# Mutating a minibinder against a TNase-like protein

The target is a TNase-like domain-containing protein from Abyssogena phaseoliformis symbiont OG214, and the sequence used may be just one domain of it.

Target sequence: MQMRIAGIDTPEIRQKCSKTKFQVIDCGRLSKNYLKQTLQNLPGELLIEPIGIDHYNRVLVRVYKGGVNIGKLMVEVGMAFSYKDTYRKEEELAKEDKSGFWDFYTPPIEPYKWRKKYK

Starting binder, 65 residues: MSEREKEVNELVKIFQEDAKDFGIKVPDEIIFKFSEKVVENYGSISGISMVQLIIMFILFLLENN

The site spans the target's N-terminal segment (Gln2 to Ile5), a loop (Thr10 to Arg14), a lysine-bearing helix (Gly28 to Gln40) and the strand holding Ile48. All structures here are computed, so every effect on binding is a prediction and none is a measurement.

Each mutant is made from, and compared with, the working design, meaning the best binder so far. Mutations always refer to the binder.

## Mutant 1

Problem. Binder Asp18 forms salt bridges with target Lys32 and Lys36, Phe22 rests on target Lys36, Asn41 grazes the target's N-terminus, and Met50 lies against target Ile13, Gly28, Arg29 and Lys32. Classify D18S+F22I+N41D+M50K by its predicted effect on affinity.

Solution. Affinity-reducing. The binder docks differently, with Ile22 on target Ile48 and no lasting contact from the other new residues. Removing an acid and adding a lysine probably suits this basic helix poorly.

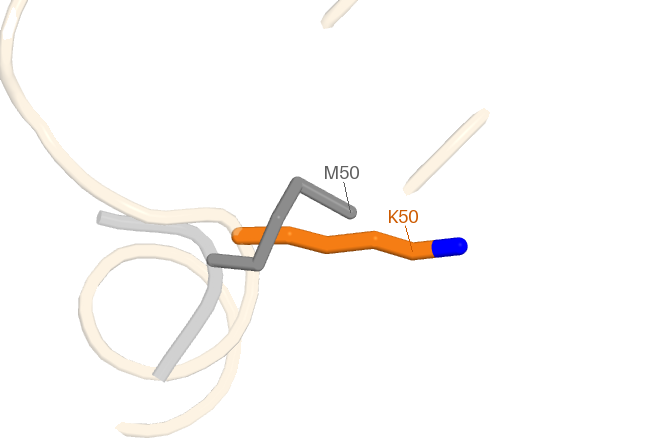
M50K with the old binder laid onto the new pose, old side chain gray and new orange; target residues, otherwise blue, are too distant to be drawn. Here and below, any dashes link polar atoms that lie close in one sampled model; the text goes by what most predictions agree on, which may be fewer bonds.

## Mutant 2

Problem. Binder Met50 sits against target Ile13, Gly28, Arg29 and Lys32. Is M50E predicted to hold the target more tightly?

Solution. Seemingly not; its grip stays similar. Glu50 keeps most of the packing and pairs with target Arg29 and Lys32, but repulsion from nearby target Asp26 may cancel the gain.

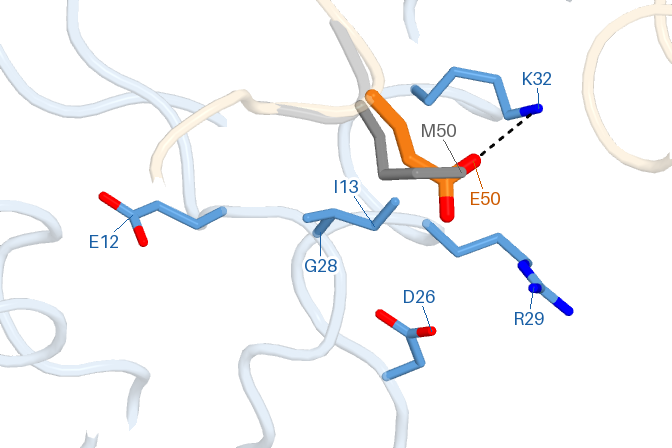
M50E with target Ile13, Asp26, Arg29 and Lys32.

## Mutant 3

Problem. Binder Leu59, in helix 3, leans on target Ile48. With L59I, is modelled binding tightened or loosened?

Solution. Tightened, by the look of it, and L59I enters the working design. Ile59 touches the same target residue, so the contacts do not explain the gain.

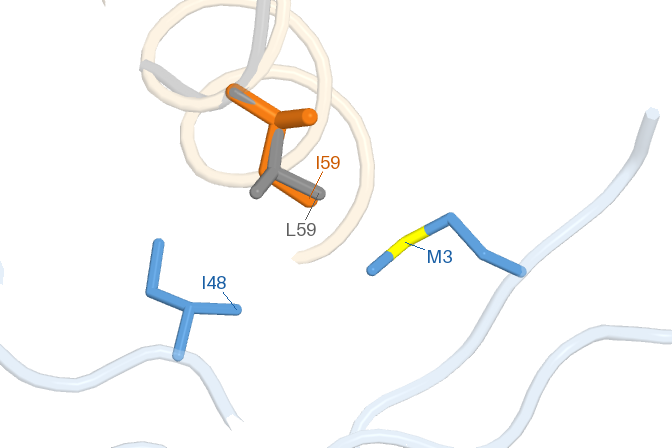
L59I with target Met3 and Ile48.

## Mutant 4

Problem. Binder Glu10 and Asp21 pair with target Arg14 and Lys36 respectively, while binder Ile14 and Met50 both touch target Ile13. Classify the predicted affinity effect of E10D+I14N+D21N+M50L.

Solution. Strongly affinity-reducing. No reliable complex emerges. A shorter acid, a lost charge and less nonpolar cover for target Ile13 could each contribute.

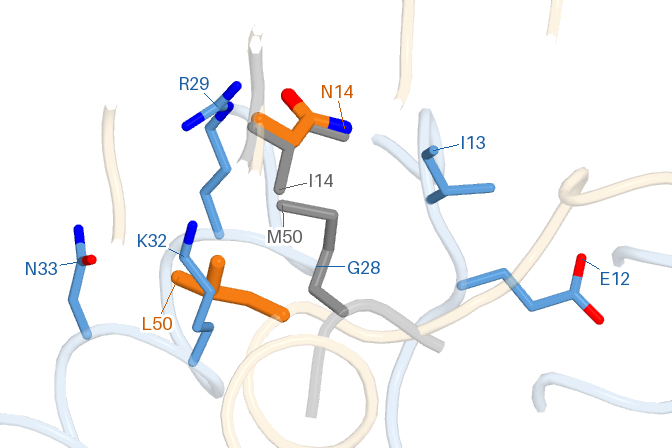
M50L and I14N, laid onto the earlier pose, with target Ile13, Arg29 and Lys32.

## Mutant 5

Problem. Binder Ser46 skims the target loop, and binder Ile48 shares a backbone hydrogen bond with target Ile13. Binder Ile54 lies on target Lys32 and Lys36, and Ile59 on target Ile48. Is S46H+I48Y+I54R+I59L expected to hold on more tightly?

Solution. Seemingly not; its grip loosens greatly. His46 reaches the target's C-terminal end and Tyr48 bonds to target Gln2, but Arg54 brings positive charge beside target Lys32, and binder Asp18 loses target Lys36. Repulsion is a plausible cause, and I59L also undoes the earlier gain.

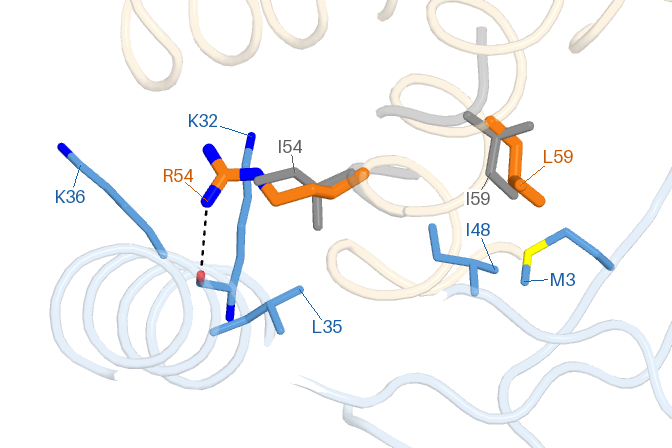
I54R and I59L with target Lys32, Lys36 and Ile48.

## Mutant 6

Problem. Binder Glu17 pairs with target Arg29, Met50 lies beside that arginine, Gln52 hydrogen-bonds to the backbone of target Met3, and Ile58 brushes target Leu46. With E17Q+M50F+Q52M+I58L, is predicted binding tightened or loosened?

Solution. Much loosened, by the look of it. Phe50 keeps the methionine's partners and Leu58 stays marginal, but Gln17 loses the salt bridge and Met52 the hydrogen bond. Those polar losses may outweigh the packing gained elsewhere.

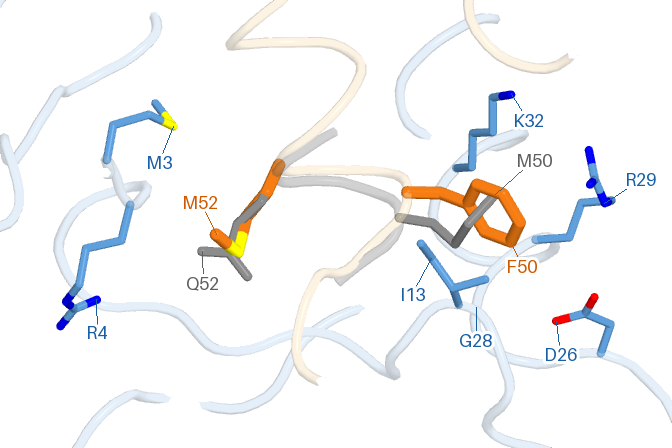
M50F and Q52M with target Met3, Ile13, Arg29 and Lys32.

## Mutant 7

Problem. Binder Glu3 has no lasting target contact, binder Ile14 and Met50 touch target Ile13, and binder Ile48 bonds to it through the backbone. Classify E3Q+I14M+I48L+M50E by predicted affinity.

Solution. Affinity-enhancing, and all four mutations are carried forward. Met14 and Leu48 keep the old contacts, and binder Val51 gains packing on target Lys32 and Leu35. Glu50 pairs with target Arg29 and Lys32, while binder Glu17 lets go of that arginine. M50E alone was neutral earlier, so the gain may depend on its companions.

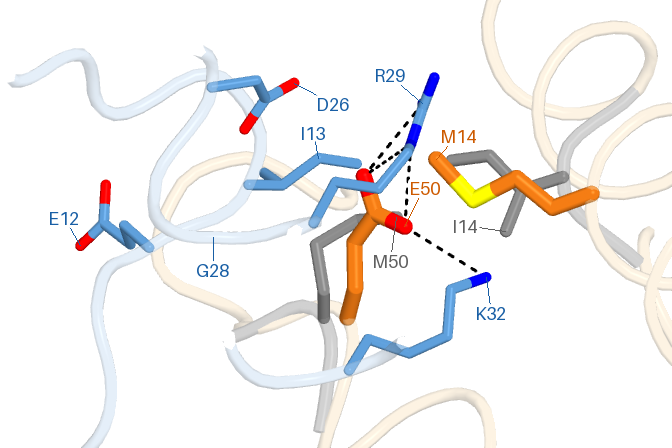
M50E and I14M with target Ile13, Asp26, Arg29 and Lys32.

## Mutant 8

Problem. Binder Leu62 only grazes target Leu46 and Ile48. Is L62Q predicted to hold on more tightly?

Solution. Seemingly not; its grip stays similar. Gln62 is just as peripheral, so there is probably little packing to lose.

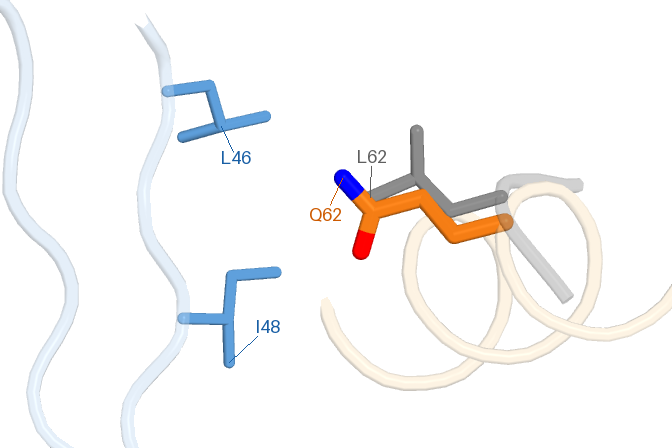
L62Q with target Leu46 and Ile48.

## Mutant 9

Problem. Binder Asn41 brushes target Met1 and Gln2, Ile58 brushes target Leu39, Leu46 and Ile48, and Ile59 rests on target Ile48. With N41D+I58L+I59R, is modelled binding tightened or loosened?

Solution. Tightened, by the look of it, and this becomes the working design. Asp41 hydrogen-bonds with target Met1 and Gln2. Binder Leu58 and Leu62 settle on target Leu46, while Arg59 still lies on target Ile48, presumably through its nonpolar stem. Closer packing along this strand may help, but no mutation is tested alone.

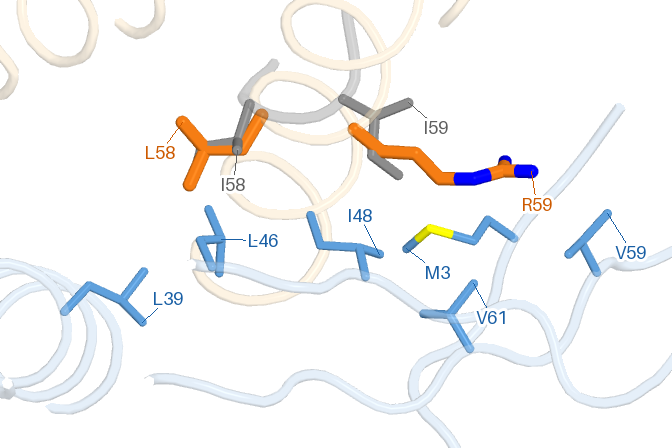
I59R and I58L with target Leu39, Leu46 and Ile48.

## Mutant 10

Problem. Binder Leu53, in helix 3, makes only glancing contact with target Ile13. Classify the predicted affinity effect of L53F.

Solution. Strongly affinity-reducing. Phe53 finds no lasting target partner, binder Phe22 leaves target Leu39 and Gln40, and binder Gln52 loses its bond to target Met3. The bulky ring may disturb the binder's own packing and so shift the interface.

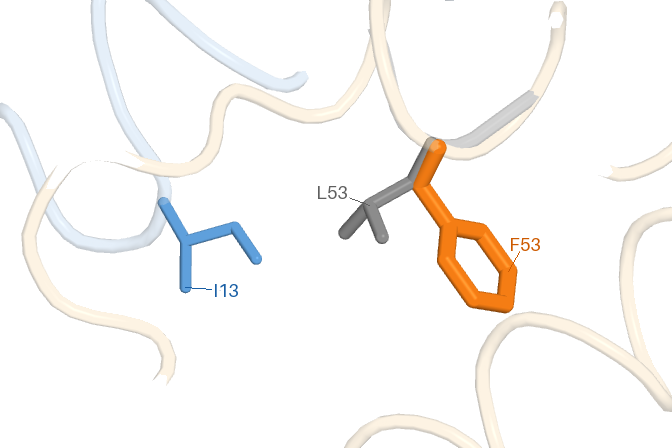
L53F with target Ile13.

## Mutant 11

Problem. Binder Ser46 has no lasting target contact, the backbone of Gly47 bonds to target Arg115, and Met56 touches target Met3. Is S46R+G47N+M56V expected to hold on more tightly?

Solution. Seemingly not; its grip loosens. Arg46 approaches the like-charged target Arg14, and Asn47 touches target Arg115 without the hydrogen bond. Val56 still meets target Met3, but binder Ile55 no longer does. Any of these shifts could contribute.

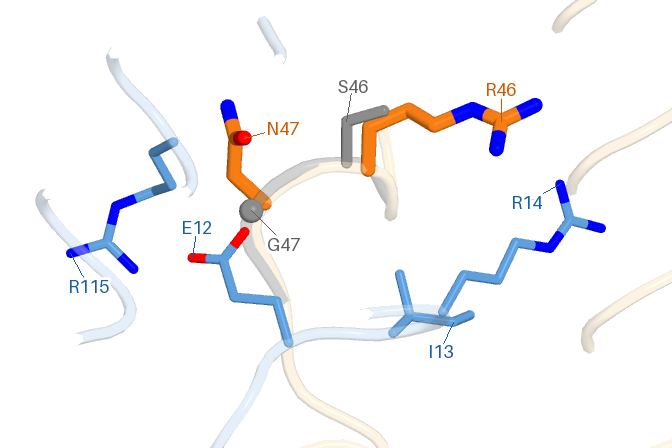
G47N and S46R with target Arg14 and Arg115.

## Mutant 12

Problem. Binder Asp21 pairs with target Lys36. Binder Ile45 grazes the target loop, Leu48 bonds to target Ile13 through the backbone, and Leu62 covers target Leu46 and Ile48. With D21I+I45A+L48F+L62I, is predicted binding tightened or loosened?

Solution. Greatly loosened, by the look of it, with no trustworthy docking. Isoleucine cannot replace the salt bridge of Asp21, making that mutation one suspect.

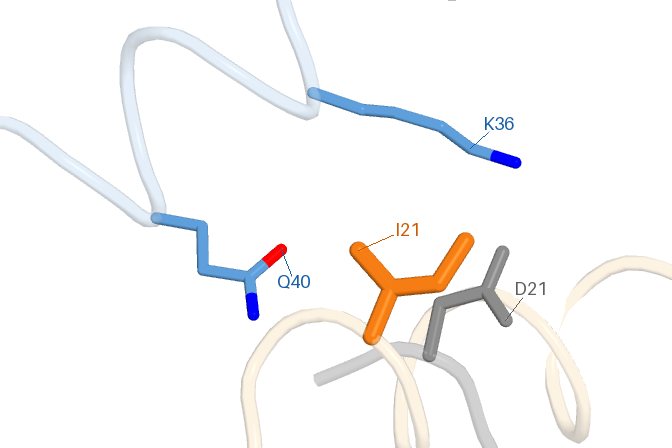
D21I with target Lys36 and Gln40.

## Mutant 13

Problem. Binder Glu10 forms a salt bridge with target Arg14. Classify E10Q by predicted affinity.

Solution. Neutral. Gln10 hydrogen-bonds to the same arginine, suggesting that a polar group with this reach suffices without a charge.

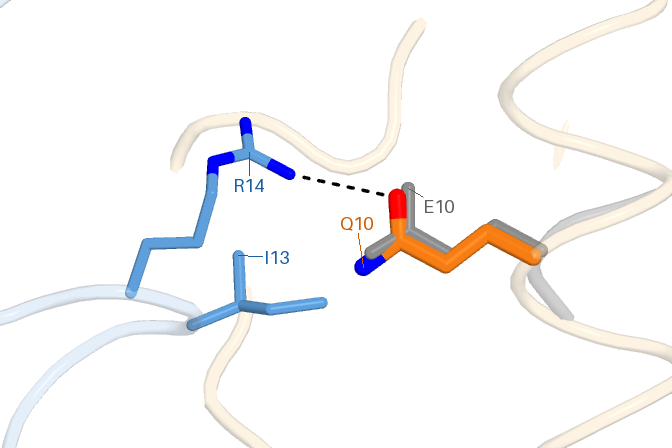
E10Q with target Ile13 and Arg14.

## Mutant 14

Problem. Binder Leu62 now lies against target Leu46 and Ile48. Is L62Q predicted to hold on more tightly in this setting?

Solution. Seemingly not; its grip stays similar. Gln62 trades the packing for a hydrogen bond to the backbone of target Leu46, apparently an even exchange.

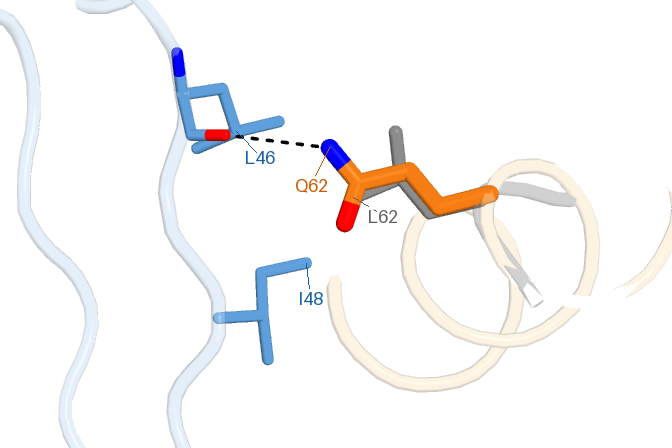
L62Q with target Leu46 and Ile48.

## Mutant 15

Problem. Binder Asp18 bridges target Lys32 and Lys36. Binder Tyr42 rests on target Gln2 and, like Gln52, bonds to the backbone of target Met3. With D18E+Y42G+Q52I, is modelled binding tightened or loosened?

Solution. Greatly loosened, by the look of it, and the binder's placement is uncertain. Glu18 keeps the charge, but neither new side chain at 42 or 52 can hydrogen-bond, which may release the target's N-terminal segment.

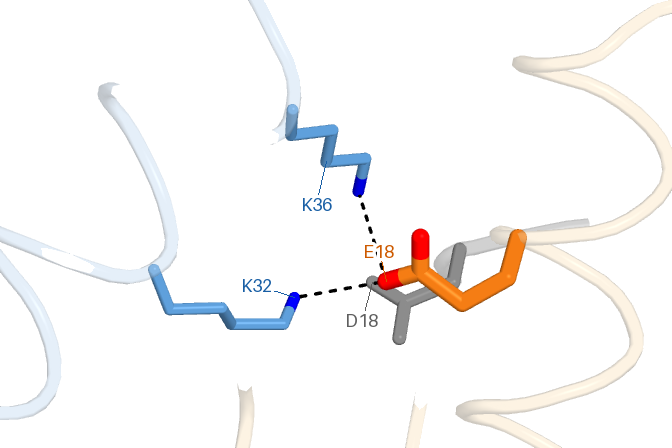
D18E with target Lys32 and Lys36.

## Mutant 16

Problem. Binder Ile45 skims the target loop, and Leu48 bonds to target Ile13. Binder Ile54 lies on target Lys32 and Lys36, and Leu58 on target Leu46. Classify the predicted affinity effect of I45L+L48F+I54F+L58I.

Solution. Affinity-reducing. Phe54 adds target Leu35 and Leu39, and Phe48 reaches target Gln2, but Ile58 draws back from target Leu46. Binder Tyr42 shifts its bond from target Met3 to Gln2, and binder Ser49 stops packing against target Thr10. The larger rings may be displacing their neighbours.

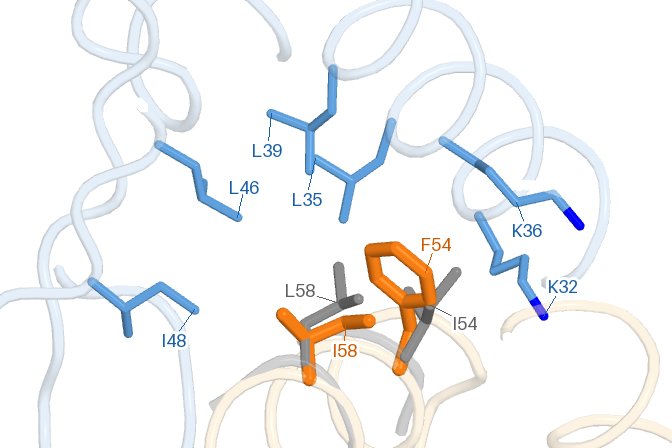
I54F and L58I with target Lys32, Leu35, Lys36, Leu39 and Leu46.

## Mutant 17

Problem. Binder Ser49 bonds to target Thr10, Glu50 pairs with target Arg29 and Lys32, and Ile55 nestles among target Met3, Ile5, Leu35, Ile48 and Val63. Is S49L+E50W+I55Y expected to hold on more tightly?

Solution. Seemingly not; its grip loosens sharply, and no dependable pose is found. Larger side chains probably crowd the centre of the interface while removing its polar links.

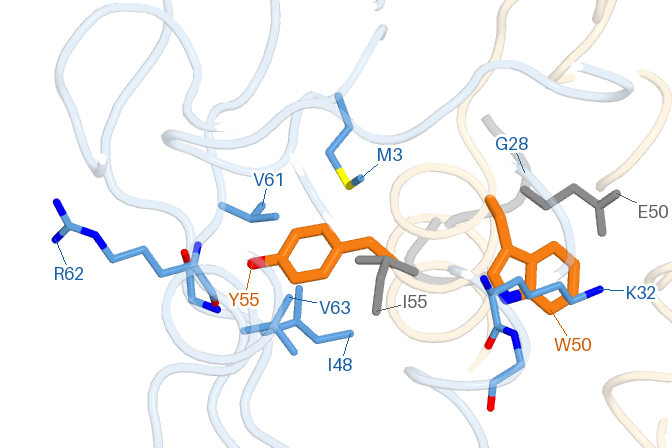
E50W and I55Y, laid onto the earlier pose, with target Met3, Lys32, Ile48 and Val63.

## Mutant 18

Problem. Binder Asp21 pairs with target Lys36, Tyr42 bonds to target Met3, Glu50 pairs with target Arg29 and Lys32, and Arg59 rests on target Ile48. With D21S+Y42W+E50S+R59L, is predicted binding tightened or loosened?

Solution. Much loosened, by the look of it. Ser21 offers target Lys36 only a hydrogen bond, Ser50 merely touches target Lys32, and Trp42 loses the bond to target Met3. Leu59 keeps its predecessor's contact. Binder Glu17 regains target Arg29, but this apparently cannot offset the lost polar links.

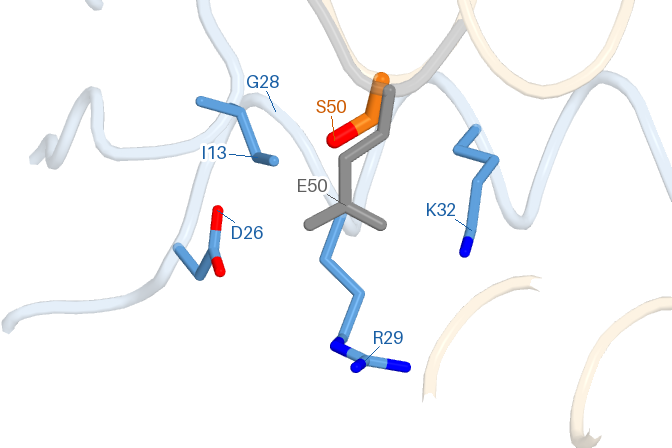
E50S with target Ile13, Asp26, Arg29 and Lys32.

## Mutant 19

Problem. Binder Ser49 bonds to target Thr10, Glu50 and Ile54 meet the target's basic helix, and Ile55 fills the nonpolar patch around target Ile5 and Leu35. Classify S49V+E50Q+I54D+I55D by predicted affinity.

Solution. Strongly affinity-reducing. No credible complex forms. Burying an aspartate at 55 is likely to be costly, though the other mutations may share the blame.

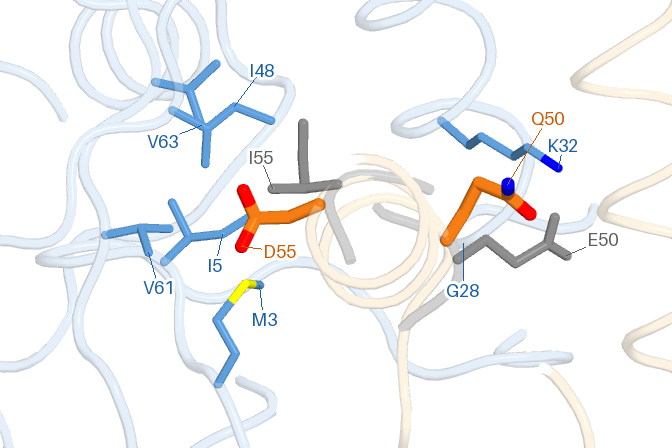
I55D and E50Q, laid onto the earlier pose, with target Met3, Ile5, Lys32 and Val63.

## The final design

The best design overall is mutant 9, which differs from the start by E3Q+I14M+N41D+I48L+M50E+I58L+L59R. It is predicted to bind far better than the starting binder, and its interface is modelled with confidence.

Final sequence: MSQREKEVNELVKMFQEDAKDFGIKVPDEIIFKFSEKVVEDYGSISGLSEVQLIIMFLRFLLENN

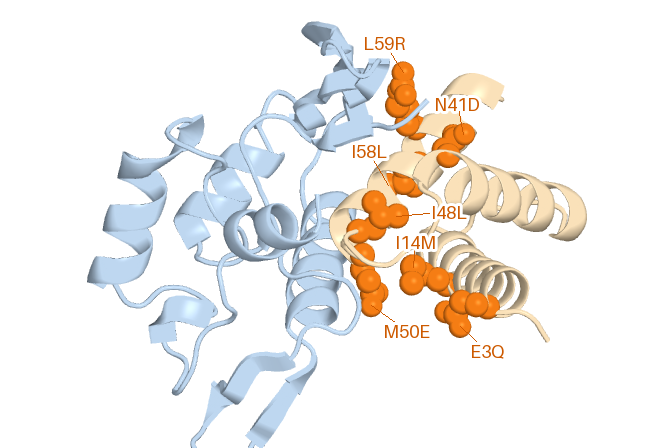
The final complex, target pale blue and binder pale orange, with side chains that differ from the start as orange spheres.

## What this target wants

The predictions favor a nonpolar centre ringed by polar links, although most evidence comes from combined mutations. On helix 3, binder Val51, Ile54, Ile55, Met56 and Leu58 supply the packing, with Ile55 in the patch formed by target Met3, Ile5, Leu35, Ile48 and Val63. At binder position 59, isoleucine beats leucine, and arginine also fits.

Facing target Arg29, Lys32 and Lys36, the predictions favor acids at binder positions 18 and 21, and glutamate or methionine at 50. Binder Asp41, Tyr42 and Gln52 hydrogen-bond with the target's N-terminal segment. In the binder's loop, Gly47 and Leu48 bond through the backbone to target Arg115 and Ile13, and the small Ser49 bonds to target Thr10. Binder positions 10 and 62 tolerate glutamine.

The predictions weigh against phenylalanine at binder position 53. Less conclusively, they also discourage positive charge at 46, 50 or 54, aromatic or charged side chains at 54 and 55, and removing the polar links at 21, 42, 49 and 52.